# Tuning an antibody against an ArsR-type protein

Our target was an HTH arsR-type domain-containing protein from a Hyphomicrobiales bacterium.

Target sequence: MDQEQAIECFSAMAQETRLAILKLLMRKSPDGIRVSDISGKLDIVPSTLSGHLSVLRRSGLLNSNRNQREIFYSADLETINDLMLFIVEECCDGNLDSCEKTFRLLLSKTEKV

Starting antibody Fv, with heavy (HC) and light (LC) chains each numbered sequentially: VH: QVQLVQSGAEVKKPGSSVKVSCKASGGTLGNDYVSWVRQAPGQGLEWMGWIKPNNGRKNYAQKFQGRVIITADESSNTAYMELNSLKSEDTAVYYCAKSKSGYYEYYYGSSFLALDIWGQGTMVTVSS VL: DIVLTQTPLSLPVSLGDQASISCRSSQSTYYGLYLISRHWYLQKPGQSPKLLIYKVSNRASGVPDRFSGSGSGTDFTLKISRVEAEDLGVYFCSQSVGRRSITFGAGTKLELK

Every structure and every shift in binding you will meet here came from computer prediction, not from an experiment.

## 1. LC position 33

We began with LC leucine 33 to arginine, in CDR-L1. The leucine had rested against the target's Leu85, Val88, Glu100 and Arg104.

Predicted affinity decreased, and the antibody could not be placed reliably, so we had no new contacts to inspect. A charge probably suited the greasy Leu85 and Val88 poorly, especially with the target's Arg104 nearby.

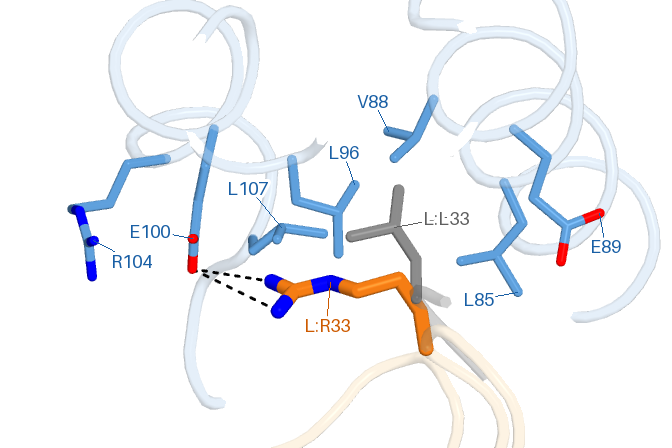
LC leucine 33 to arginine near the target's Leu85, Val88, Glu100 and Arg104, with the old side chain gray, the new one orange and target residues blue. Only one of the repeated predictions is pictured each time, with dashes for its possible hydrogen bonds; the discussion ignores those that don't recur across predictions.

## 2. HC positions 55 and 57

Next came two changes in CDR-H2: HC asparagine 55 to leucine and HC arginine 57 to glutamine. The asparagine had hydrogen-bonded to the target's Asp76 and the backbone of Gly60 and Leu62. The arginine had leaned on Gly60, hydrogen-bonded to Thr79 and formed a salt bridge with Asp82.

Predicted affinity was far lower, with no trustworthy pose. Leucine's side chain cannot hydrogen-bond and glutamine has no charge, so either loss could have mattered.

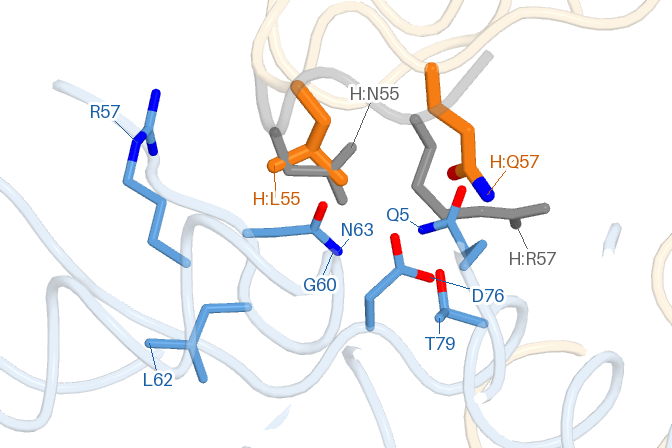
HC asparagine 55 to leucine and HC arginine 57 to glutamine, with the target's Gly60, Leu62, Asp76 and Thr79.

## 3. HC position 31

In CDR-H1, we looked at HC asparagine 31 to leucine. The asparagine had made a hydrogen bond to the target's Asn65.

Predicted affinity increased, and this design became the incumbent, our best so far. The leucine settled against the target's Asn63, while HC Tyr104 picked up Pro30. The added packing may have outweighed the lost hydrogen bond and two other losses: HC Lys52's salt bridge with Glu78 and LC Tyr34's contact with Glu89.

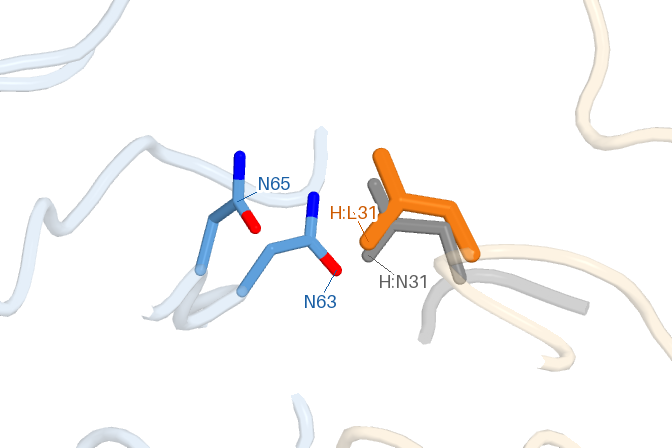
HC asparagine 31 to leucine beside the target's Asn63 and Asn65.

## 4. HC position 101 and LC position 34

This round paired HC serine 101 to tyrosine, in CDR-H3, with LC tyrosine 34 to asparagine, in CDR-L1. The serine had hydrogen-bonded to the target's Glu78, and the tyrosine had lain against Leu85 and Leu96.

The pair gave a higher predicted affinity, and both changes were carried forward. In a shifted pose, HC Tyr101 lay across the target's Asp76 and Glu78 and hydrogen-bonded to Asn63 and the Leu77 backbone. LC Asn34 hydrogen-bonded to Glu89. Tyrosine's reach plausibly tied together residues that serine could not span, though we could not divide the credit.

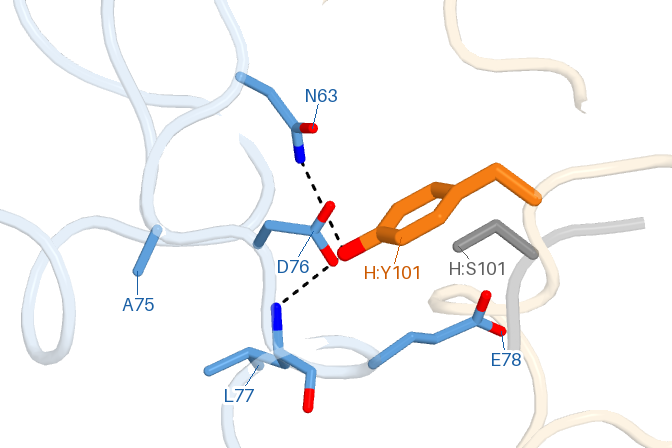
HC serine 101 to tyrosine among the target's Asn63, Asp76, Leu77 and Glu78.

## 5. HC positions 33 and 101

Now consider HC tyrosine 33 to serine, in CDR-H1, together with HC tyrosine 101 to aspartate. The first tyrosine had hydrogen-bonded to the target's Glu78, and the second had spanned Asn63 and Asp76 through Glu78.

Predicted affinity decreased sharply, and the incumbent stayed. The pose moved, HC Ser33 found no lasting partner, and HC Asp101 only grazed Glu78. Both replacements were probably too short, and the aspartate also brought negative charge to an acidic patch.

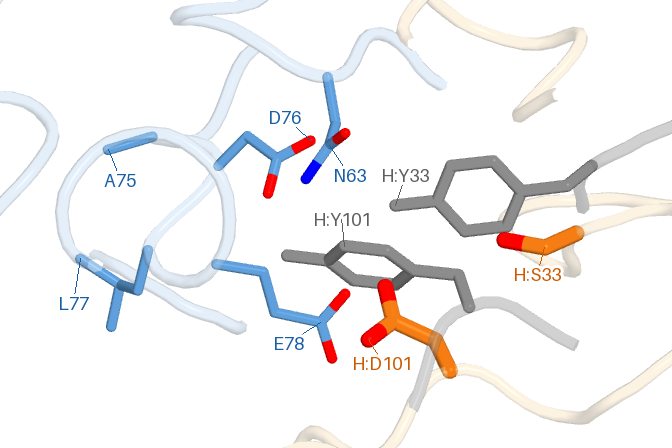
HC tyrosine 101 to aspartate and HC tyrosine 33 to serine, with the target's Asn63, Asp76 and Glu78.

## 6. HC position 55

Then came HC asparagine 55 to threonine. Besides its hydrogen bonds to Gly60, Leu62 and Asp76, the asparagine had nestled against the target's Arg57 and Gly60.

Here predicted affinity was much lower. Threonine merely brushed the site. It is polar, but its short, branched side chain apparently could not stand in for the amide.

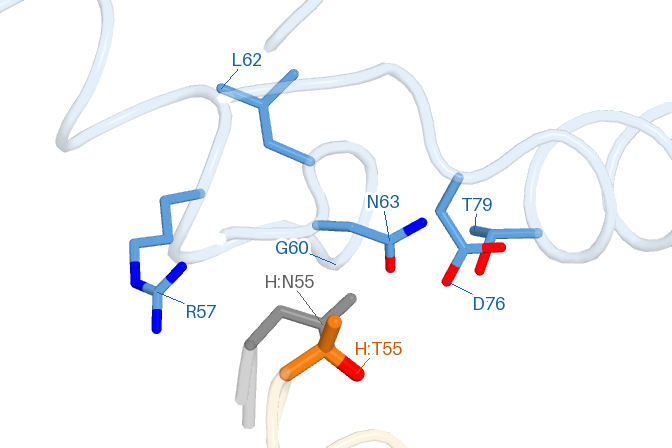
HC asparagine 55 to threonine near the target's Arg57, Gly60, Leu62 and Asp76.

## 7. HC position 112 and LC position 100

We turned to HC phenylalanine 112 to glycine, in CDR-H3, and LC arginine 100 to lysine, in CDR-L3. The phenylalanine had no regular contact with the target, while the arginine had formed a salt bridge with Glu89.

Predicted affinity increased, giving us a new incumbent with both changes. Yet the lysine kept the same bridge, and the glycine also stayed clear of the target. The contacts did not explain the gain.

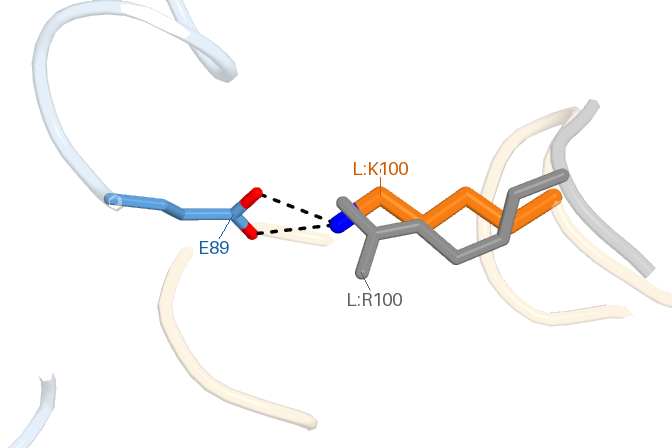
LC arginine 100 to lysine beside the target's Glu89.

## 8. HC position 101 and LC position 33

This round combined HC tyrosine 101 to asparagine with LC leucine 33 to glutamate. The tyrosine had engaged the target's Asn63, Leu77 and Glu78, and the leucine had covered Leu85 and Val88.

The combination had a lower predicted affinity. As the pose shifted, HC Asn101 held only a hydrogen bond to Glu78, LC Glu33 lost steady contact, and LC Tyr31 replaced LC Asn34 as a partner for Glu89. Shorter reach at one site, charge at the other, or both could have been responsible.

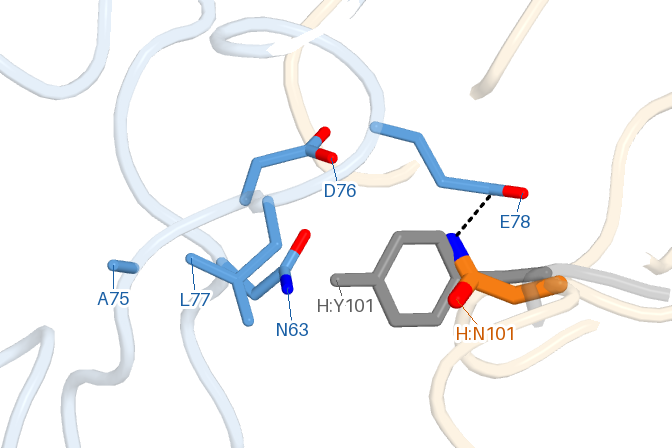
HC tyrosine 101 to asparagine with the target's Asn63, Leu77 and Glu78.

## 9. HC positions 101 and 112

Within CDR-H3, we took HC tyrosine 101 to serine and HC glycine 112 to tyrosine. The old tyrosine had linked the target's Asn63, Leu77 and Glu78, whereas the glycine had no steady partner.

Predicted affinity decreased. The serine reached only Glu78, and HC Tyr112 did not settle on the target. HC Tyr103 gained hydrogen bonds to Ser74 and the backbone of Pro30 and Ala75, but these did not compensate. The lost ring was a likely cause, though new bulk at HC 112 may have contributed.

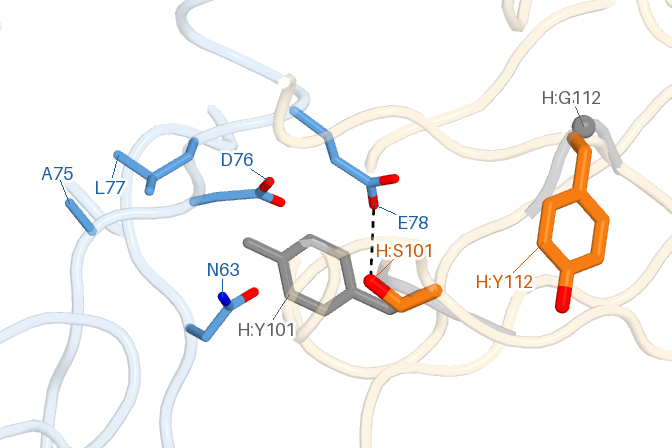
HC tyrosine 101 to serine and HC glycine 112 to tyrosine, with the target's Asn63, Leu77 and Glu78.

## 10. HC positions 31 and 101

Next were HC leucine 31 to asparagine and HC tyrosine 101 to serine. The leucine had pressed on the target's Asn63, which the tyrosine had contacted along with Leu77 and Glu78.

Predicted affinity was far lower than the incumbent's. HC Asn31 still touched Asn63, but HC Ser101 again bonded only to Glu78. The leucine and tyrosine had probably covered this patch better, consistent with round 3, where the leucine helped on its own.

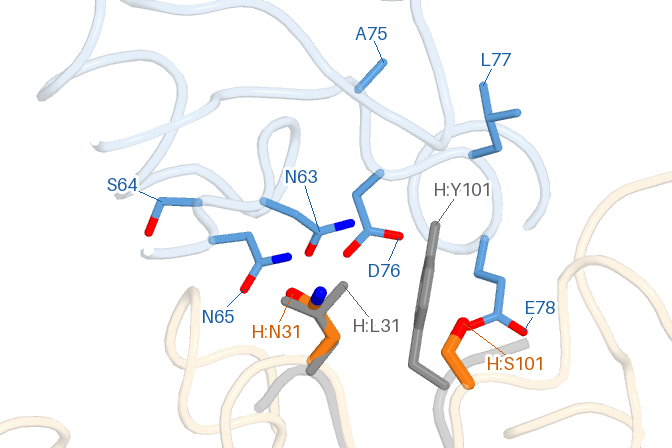
HC leucine 31 to asparagine and HC tyrosine 101 to serine around the target's Asn63, Asn65 and Glu78.

## 11. LC position 33

Back in CDR-L1, the change was LC leucine 33 to phenylalanine. The leucine had sat on the target's Leu85 and Val88.

Predicted affinity was essentially unchanged, so the leucine stayed. The ring covered the same residues, suggesting that hydrophobic character mattered more here than exact shape.

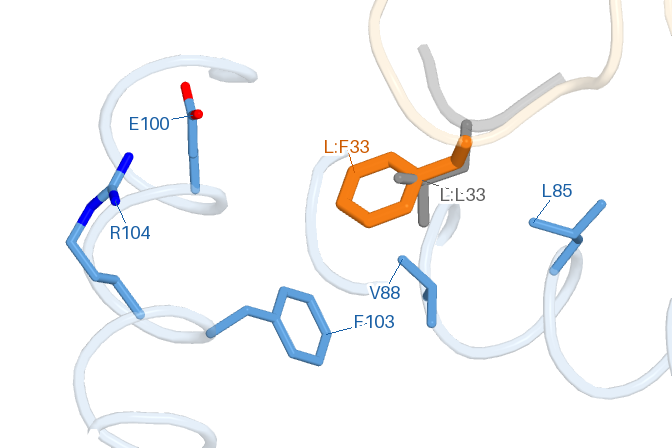
LC leucine 33 to phenylalanine near the target's Leu85, Val88 and Phe103.

## 12. LC position 29

In the same loop came LC threonine 29 to aspartate. The threonine had made no sustained contact with the target.

Predicted affinity held about level, and the incumbent remained. The aspartate found no partner either, which probably explained the tolerance, although elsewhere HC Gly102 lost its backbone hydrogen bond to the target's Glu78.

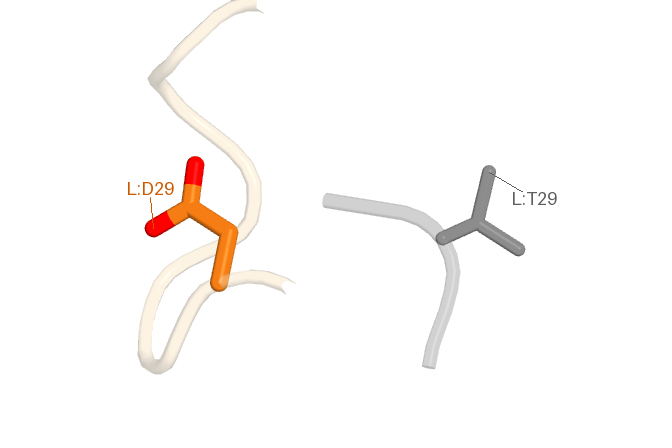
LC threonine 29 to aspartate, with the old binder overlaid on the new pose and no target residue near enough to draw.

## 13. LC position 99

In CDR-L3, we examined LC arginine 99 to lysine. The arginine had formed salt bridges with the target's Glu78 and Asp82, while lying along Glu78 and hydrogen-bonding to its backbone.

With lysine, predicted affinity was lower. Only the Glu78 salt bridge survived. Charge alone seemed insufficient, since arginine's broad guanidinium group can serve several partners at once.

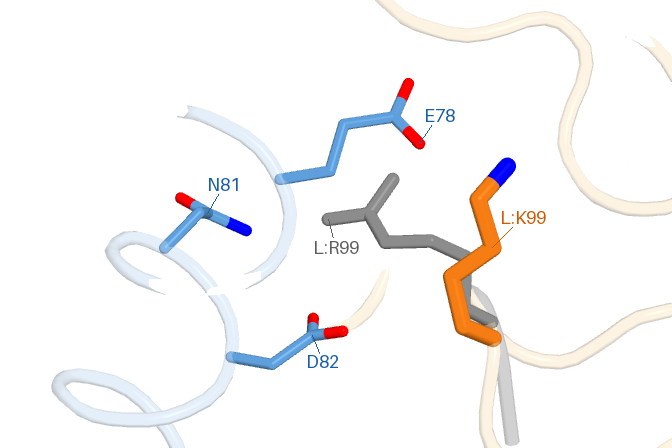
LC arginine 99 to lysine beside the target's Glu78, Asn81 and Asp82.

## 14. HC position 55

We then considered HC asparagine 55 to aspartate. The asparagine had hydrogen-bonded to the target's Asp76 and the Gly60 and Leu62 backbone.

Predicted affinity decreased steeply, and no dependable pose emerged. Aspartate has nearly the same shape, but it lacks the amide's hydrogen-bond donor and would likely repel Asp76. Alongside leucine and threonine, this suggested that the site needed a donor with asparagine's reach.

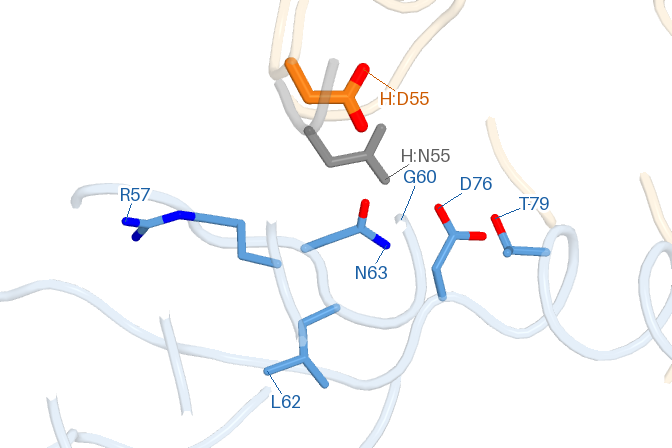
HC asparagine 55 to aspartate with the target's Gly60, Leu62 and Asp76.

## What this target wants

The best design came from round 7 and carried HC Leu31, HC Tyr101, HC Gly112, LC Asn34 and LC Lys100. Its predicted affinity was far higher than the starting antibody's, with moderate confidence in the modelled interface.

Final sequence: VH: QVQLVQSGAEVKKPGSSVKVSCKASGGTLGLDYVSWVRQAPGQGLEWMGWIKPNNGRKNYAQKFQGRVIITADESSNTAYMELNSLKSEDTAVYYCAKSKYGYYEYYYGSSGLALDIWGQGTMVTVSS VL: DIVLTQTPLSLPVSLGDQASISCRSSQSTYYGLNLISRHWYLQKPGQSPKLLIYKVSNRASGVPDRFSGSGSGTDFTLKISRVEAEDLGVYFCSQSVGRKSITFGAGTKLELK

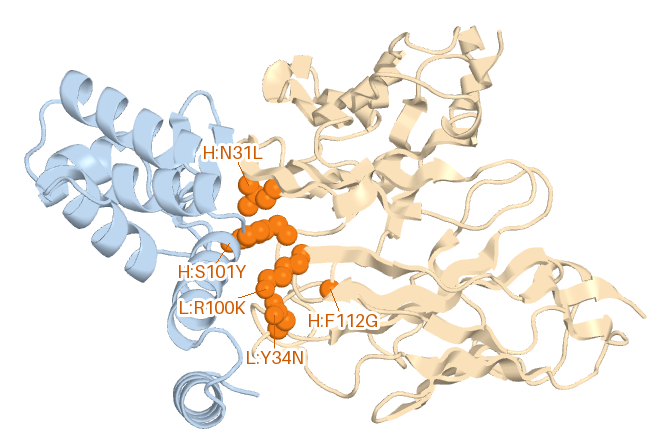
The whole final complex, with the target pale blue, the binder pale orange and side chains that differ from the start as orange spheres.

So what did the predictions favor? Most clearly, they favored asparagine at HC 55, facing the target's Gly60, Leu62 and Asp76, and arginine at LC 99, between Glu78 and Asp82. They also preferred leucine at HC 31 against Asn63, and leucine or phenylalanine at LC 33 over Leu85 and Val88.

Paired changes pointed, less directly, to tyrosines at HC 33 and HC 101 around the target's Glu78, arginine at HC 57 for Asp82, and polar or positive partners for Glu89 at LC 34 and LC 100.

The predictions argued against charge at LC 33, acidic side chains facing the target's Asp76 and Glu78, and short replacements for those tyrosines. Even conservative swaps lowered predicted affinity where one side chain served several partners.